Engineer: The target is a YcfA family protein, with this sequence: MPKLSPINATKLIEILSKQGFVKIRQNGSHVRLEHPDGRQTSVPVHSGENVRVGLLRKILRDVNISRDEFEKQK

The starting nanobody, numbered sequentially along its chain, is: QVQLVESGGGLVQPGGSLRLSCAASGFIISENAMTWVRQAPGKGPEWIAVISATDRTWRTDSTKGRFTISRDNAKNTLYLQMTSLKPEDTALYYCAKHDDYTYSGIYRGPGTQVTVSS

Backbone model:
């Protein structure tokens, strides 16, 4: 099982979009995403910065996407 | 150029069945989340069902399990199987592709009308 590593924020948003999440709004650097089934999360988009592993793990938990499923989408 | 064209609608009696089709071109349907949406006159749009790029599905509780989303990747076509149709299901049905990059736009077709009446 590959270890979780930091990821580009735009790429993470792309992966969530392919899982059916849509952008509801963006407040500054934070993009809020929601799925019709009620799941939701926020992704910080900062120029030149990846989403760190701790936050990534929280986001994947919020959206109930397994590490295996996430790695297939990368 | 992204294009979606729905078909399969029509007039059907209560209790009947229909299968709606959405032919996609300009993108690969299996690599995207795809959605069926309906809109009745004077009402806002209602998301009916979603199929993810990994074939996970969601459907709205309001249809009580009567509608099933699926796709045929070889034909690049999305389906909505509708059963036990009721007059309240009367609406314009359209498919939509989530915009992977901008997240502010959804590509949709012109829709196909479903009318459930005795």
């Amino acid at each position: 099982m590959p270890k979780l590593s930091p990821i580009n924020a735009t790429k993470l948003i792309e992966i969530l979009s392919k899982q059916g999440f849509v952008k509801i709004r963006q407040n500054g650097s934070h993009v809020r995403l929601e799925h019709p089934d009620g799941r939701q999360t926020s992704v910080p988009v900062h120029s030149g910065e990846n989403v760190r592993v701790g936050l990534l793990r929280k986001i994947l938990r919020d959206v109930n996407i397994s590490r295996d499923e996430f790695e297939k989408q990368k | 150029q992204v294009q979606l064209v729905e078909s399969g609608g029509g007039l059907v009696q209560p209790g009947g069945s229909l299968r709606l089709s959405c032919a996609a071109s300009g993108f690969i349907i299996s690599e995207n989340a795809m959605t069926w949406v309906r809109q009745a006159p004077g009402k806002g749009p209602e998301w009916i069902a979603v199929i993810s790029a990994t074939d996970r599905t969601w459907r709205t509780d309001s249809t009580k399990g009567r509608f099933t989303i699926s796709r045929d990747n070889a034909k690049n076509t999305l389906y909505l199987q509708m059963t036990s149709l009721k007059p309240e299901d009367t609406a314009l049905y359209y498919c939509a592709k989530h915009d992977d990059y901008t997240y502010s736009g959804i590509y949709r077709g012109p829709g196909t009308q479903v009318t459930v009446s005795s």

Analyst: All structures here, and every gain or loss in binding, are computed rather than measured.

Engineer: What does H98I do? The binder's His98, in CDR3, rests against Gly20 and Val22 of the target.

Analyst: It is predicted to stabilize the complex, so this variant becomes the current lead. Ile98 keeps both contacts, and the binder's Asp100 now meets target Ile13. Glycine and valine offer no polar side chain for a histidine to pair with, so a branched hydrocarbon probably suits the patch better.

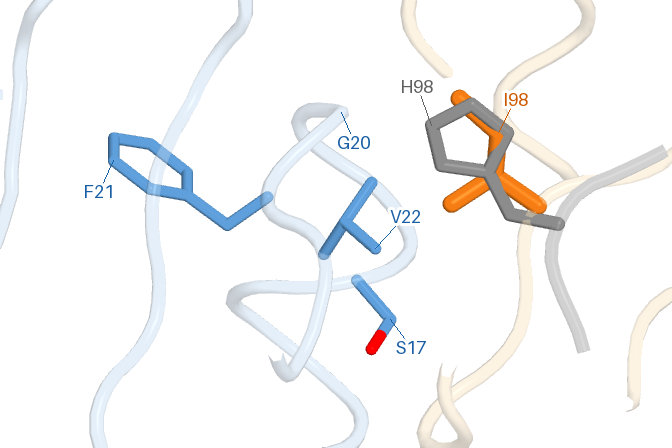
H98I is shown with the old side chain in gray, the new one in orange, and target Ser17, Gly20, Phe21 and Val22 in blue. Only one of the repeated predictions is pictured each time, with dashes for its possible hydrogen bonds; only those that persist from model to model count as bonds in the text.

Engineer: What about W58H/D99R? In the binder, Trp58 of CDR2 lies on the target's His35, Pro36 and Asp37, while Asp99 of CDR3 grazes target Ser17.

Analyst: The pair is expected to hurt badly. The binder cannot be placed reliably, so there are no new contacts to describe. Shrinking the broad tryptophan ring is a plausible cause, but the charge reversal at 99 may contribute too.

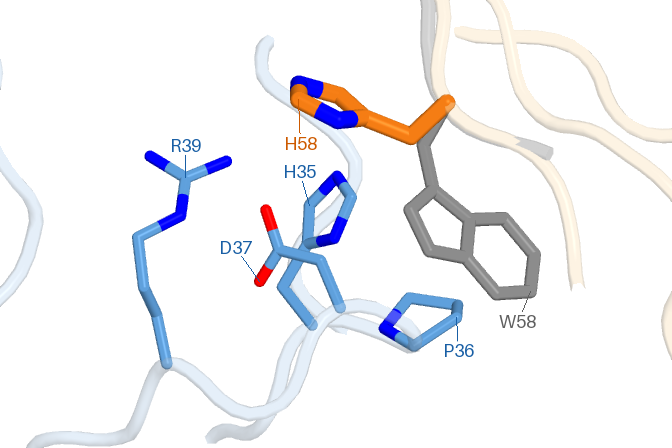
W58H is shown beside target His35, Pro36, Asp37 and Arg39.

Engineer: And E31D/W58Y? That changes the same tryptophan along with Glu31 in CDR1, which only brushes the target's Lys18.

Analyst: This variant is predicted to destabilize the complex severely, and its binding geometry is uncertain. Glu31 contributes little contact and aspartate keeps its charge, so suspicion falls on position 58, although this pair cannot separate the two effects.

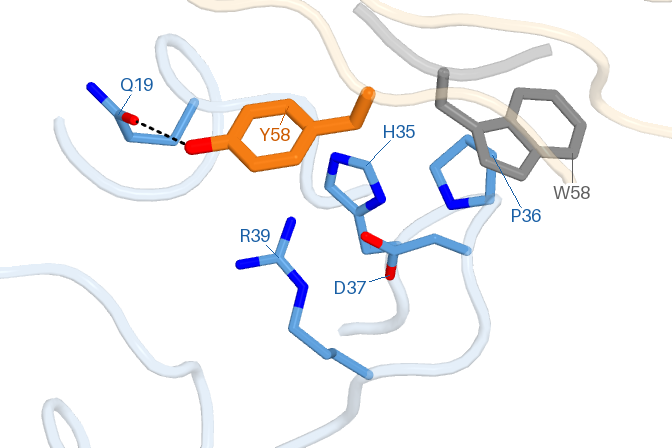
W58Y appears with target Gln19, His35, Pro36 and Asp37.

Engineer: How does T54N/R56H fare? In CDR2, Thr54 hydrogen-bonds to the target's Gln19, and Arg56 lightly touches its Asn64 and Glu69.

Analyst: It is predicted to be harmful, with no dependable arrangement of the partners. Asparagine may not reproduce the threonine's hydrogen bond, and the shorter, mostly neutral histidine may lose an attraction to Glu69. Either or both could be responsible.

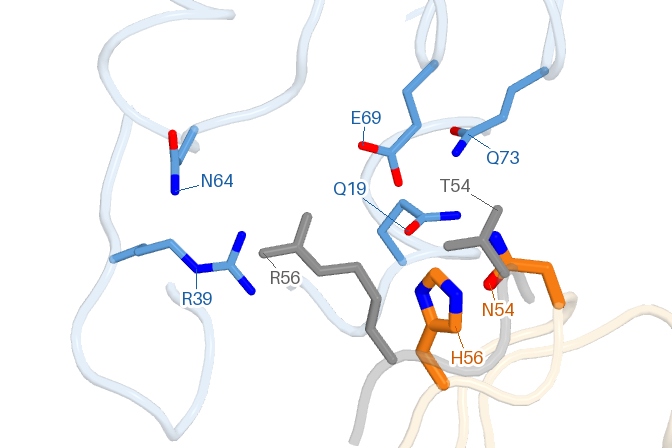
T54N/R56H is shown near target Gln19, Asn64 and Glu69.

Engineer: What happens with W58Y/Y103P? Besides replacing the ring that covers target His35 to Asp37, it changes CDR3's Tyr103, which just reaches target Val22.

Analyst: The complex is predicted to be far less stable, and the binder's position is unresolved. Proline restricts the backbone and could reshape CDR3, but W58Y also appeared in an earlier poor variant, so the proline cannot be blamed on this evidence.

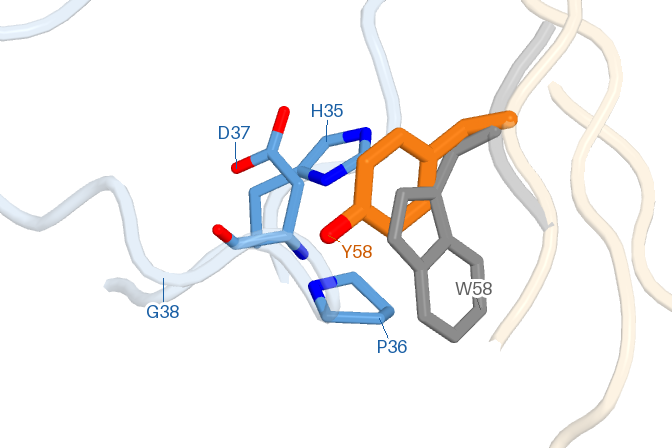
W58Y is drawn against target His35, Pro36, Asp37 and Gly38.

Engineer: Then what does W58Y do alone, at that same patch around the target's Pro36?

Analyst: Even alone it is expected to hurt greatly, leaving no trustworthy model of the contacts. That is enough to account for both poor pairs containing it, without showing their other mutations to be harmless. Tyrosine is aromatic too, but its single ring and polar hydroxyl probably cover this surface less well than tryptophan's fused rings.

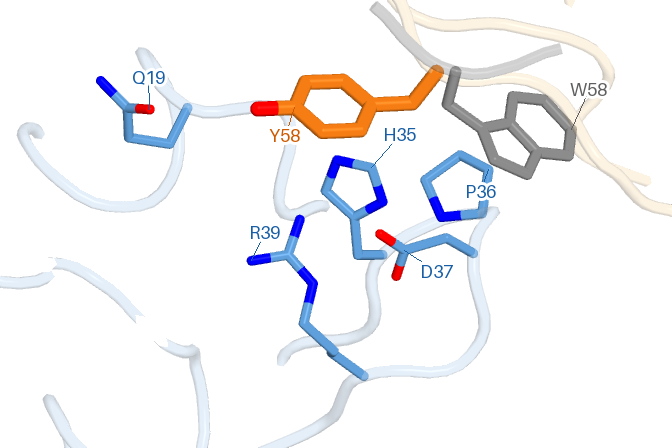
W58Y is shown among target Gln19, His35, Pro36, Asp37 and Arg39.

Engineer: How about I98L, where the current lead's isoleucine sits on target Gly20 and Val22?

Analyst: It is predicted to be very harmful, and where the leucine would sit is unclear. The two residues match in size and are both hydrophobic, so shape seems to matter. Isoleucine branches next to the backbone, which may fit this patch or steady CDR3 in a way leucine cannot.

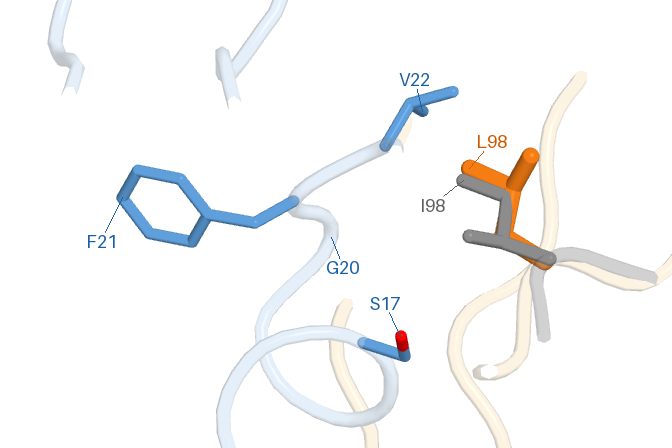
I98L appears beside target Ser17, Gly20, Phe21 and Val22.

Engineer: What does A53K do? Ala53 in CDR2 nestles against the target's Lys18, and their backbones share a hydrogen bond.

Analyst: Strong destabilization is predicted, with no clear binding mode. A backbone hydrogen bond needs the chains close together, and a long side chain may crowd that approach. It would also bring a positive charge near Lys18.

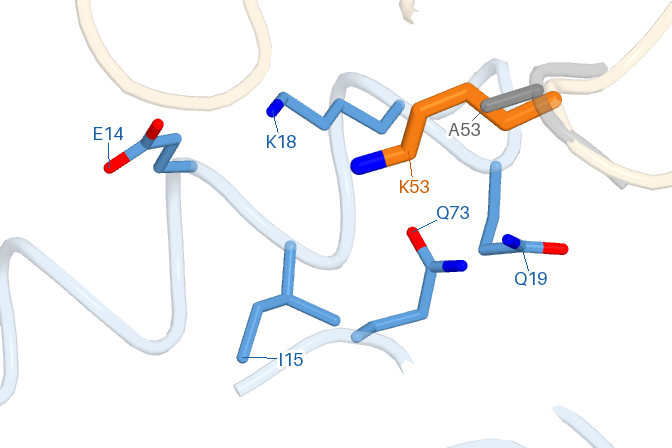
A53K is shown with target Glu14, Ile15, Lys18 and Gln19.

Engineer: And Y101L/Y103P? These CDR3 tyrosines make only glancing contact, Tyr101 with target Lys23 and Tyr103 with target Val22.

Analyst: Together they are expected to help, and they join H98I in the current lead. Leu101 lies against target Val22, and Pro103 against target Ile24 and Arg25. The binder's Asp99 gains contact with target Ser17 and a salt bridge to Lys23, while its Asp100 leaves target Ile13. Smaller nonpolar residues and a stiffer backbone may let the loop settle closer, though neither mutation can take the credit alone.

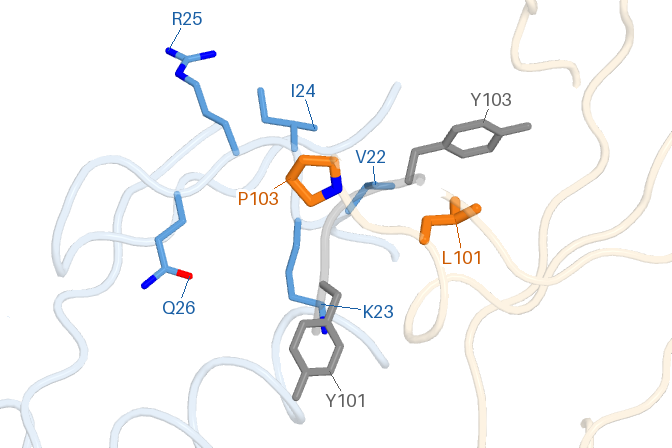
Y101L/Y103P is drawn alongside target Val22, Lys23, Ile24 and Arg25.

Engineer: What about A33Q/V50F? Ala33 in CDR1 touches the target's Lys18, and Val50 in CDR2 touches its Pro36.

Analyst: This pair is predicted to be highly harmful, and the partners have no well-defined fit. Both mutations enlarge small residues already in contact with the target, so crowding is a reasonable guess, at either site or both.

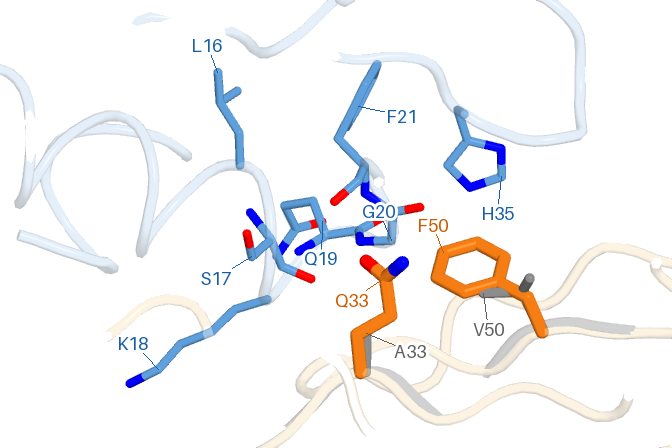
A33Q/V50F appears with target residues including Lys18, Gln19, Gly20 and His35.

Engineer: How does S52W/A53Y compare? In CDR2, Ser52 sits against target Gln19, next to Ala53's backbone bond with target Lys18.

Analyst: It is expected to hurt severely. The new contacts cannot be read with confidence, but two bulky aromatic rings probably cannot fit where CDR2 approaches the end of the target's helix so closely.

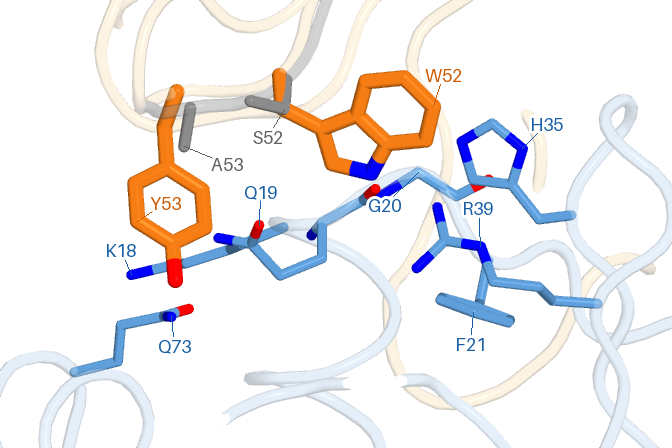
S52W/A53Y is shown near target Lys18, Gln19, Gly20 and Phe21.

Engineer: And S52H by itself, changing only the serine that meets target Gln19?

Analyst: That too is predicted to destabilize the complex greatly, leaving the binder's placement in doubt. The binder's Ala53 is intact here, so position 52 is sensitive in its own right. Even a modest ring may need more room than is available.

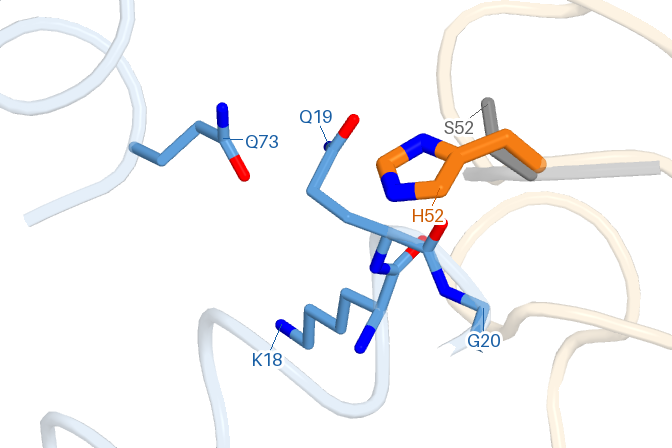
S52H is drawn with target Lys18, Gln19, Gly20 and Gln73.

Engineer: What does D100Y do? In the current lead, this CDR3 aspartate has no consistent contact with the target.

Analyst: It is predicted to stabilize the complex substantially and is carried into the current lead. Tyr100 lies along the target's helix, against Thr10, Ile13, Glu14 and Ser17, and makes a backbone hydrogen bond to target Lys23. The binder's Thr102 also forms a backbone hydrogen bond to Lys23, and its Ile98 reaches Ser17. In exchange, binder Asp99 loses its Ser17 contact and its salt bridge, and binder Leu101 leaves target Val22. The broad ring contact and new hydrogen bonds apparently outweigh those losses, and removing a negative charge near Glu14 may also help.

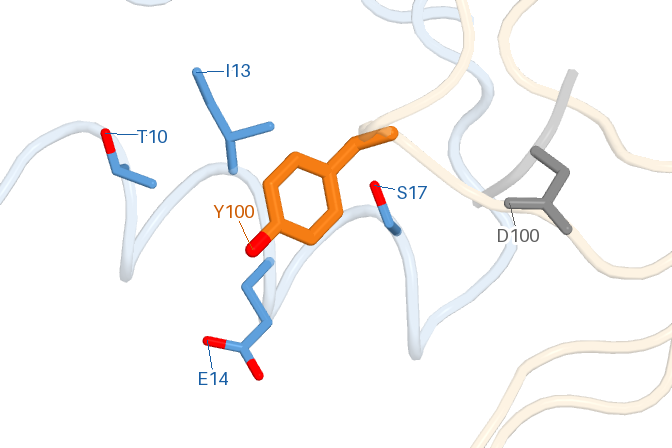
D100Y is shown beside target Thr10, Ile13, Glu14 and Ser17.

Engineer: What does W58H do alone in this background? The binder's Trp58 still covers target His35, Pro36 and Asp37.

Analyst: It is expected to hurt. His58 keeps His35 and Asp37 but loses Pro36. Proline rings stack well on aromatic faces, so this suggests that tryptophan's breadth lets it span the whole patch, in keeping with the poor prediction for tyrosine.

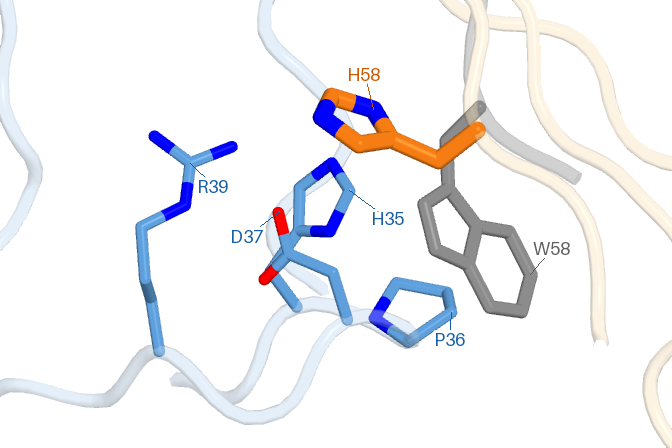
W58H appears against target His35, Pro36, Asp37 and Arg39.

Engineer: How about S52Y, again at the CDR2 serine next to target Gln19?

Analyst: The mutation is predicted to be very harmful, and no reliable picture of the complex emerges. Histidine and tyrosine have now each fared poorly here alone, which points to limited space. Keeping a hydroxyl does not seem to compensate for the added bulk.

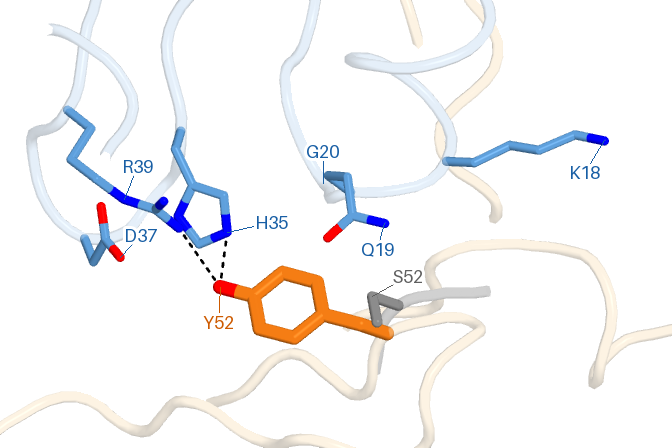
S52Y is shown among target Lys18, Gln19, Gly20 and His35.

Engineer: And T54G? It removes the side chain of the CDR2 threonine that hydrogen-bonds to target Gln19.

Analyst: It is predicted to be harmless but no real gain, so the current lead keeps Thr54. Gly54 makes no lasting contact with the target. The hydrogen bond therefore seems to add little, perhaps because water can satisfy Gln19 about as well.

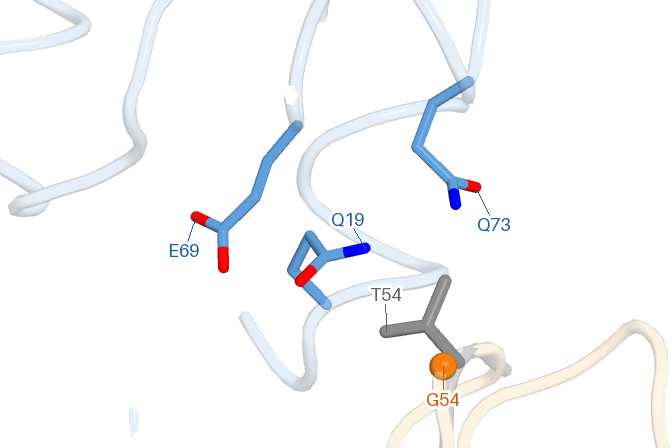
T54G is drawn near target Gln19, Glu69 and Gln73.

Engineer: What happens with E31Y, at the CDR1 glutamate that skims the target's Lys18?

Analyst: It is predicted to destabilize the complex. Tyr31 touches Lys18 just as lightly, so the contacts do not explain the result. Losing a longer-range attraction to the lysine is one possibility.

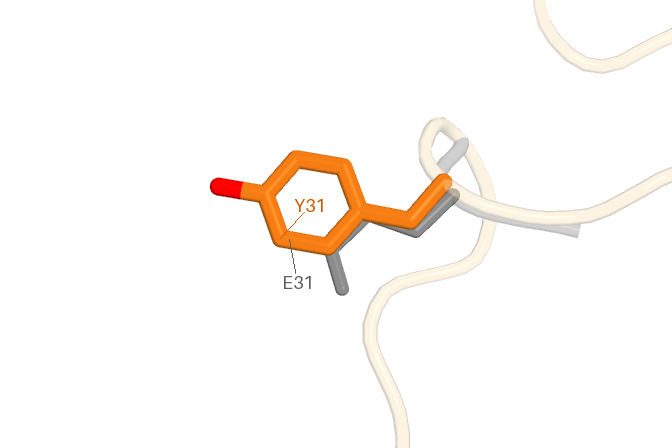
E31Y is shown with no target residue close enough to be drawn.

Engineer: Which variant is best overall?

Analyst: The one carrying H98I/D100Y/Y101L/Y103P, which is predicted to form a far more stable complex than the starting nanobody and has a confidently modelled interface. Its sequence is: QVQLVESGGGLVQPGGSLRLSCAASGFIISENAMTWVRQAPGKGPEWIAVISATDRTWRTDSTKGRFTISRDNAKNTLYLQMTSLKPEDTALYYCAKIDYLTPSGIYRGPGTQVTVSS

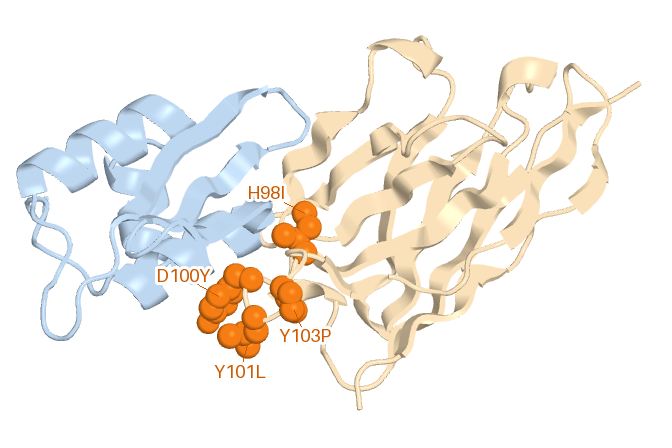
The whole final complex is shown with the target in pale blue, the binder in pale orange, and the side chains that differ from the start as orange spheres.

Engineer: So what does this target want from a binder?

Analyst: In CDR3, the predictions favor isoleucine at 98 against target Ser17, Gly20 and Val22, and tyrosine at 100 along the target's helix, with backbone hydrogen bonds from binder positions 100 and 102 to target Lys23. Leucine at 101 and proline at 103 are favored as a pair. In CDR2, they favor tryptophan at 58 over target His35, Pro36 and Asp37, with the binder's Trp47 and Val50 also touching that proline. Small residues are preferred at 52 and 53, where the binder meets target Gln19 and Lys18. Binder Arg56 forms a salt bridge with target Glu69, though its value is never isolated, and Thr54's hydrogen bond appears dispensable.

The predictions argue against rings at binder position 52, lysine at 53, enlarging 33 and 50 together, the T54N/R56H pair, and tyrosine at 31. They also warn against trusting conservative substitutions at the main contacts: tyrosine for Trp58 and leucine for Ile98 each keep the general chemistry, yet both are expected to hurt greatly.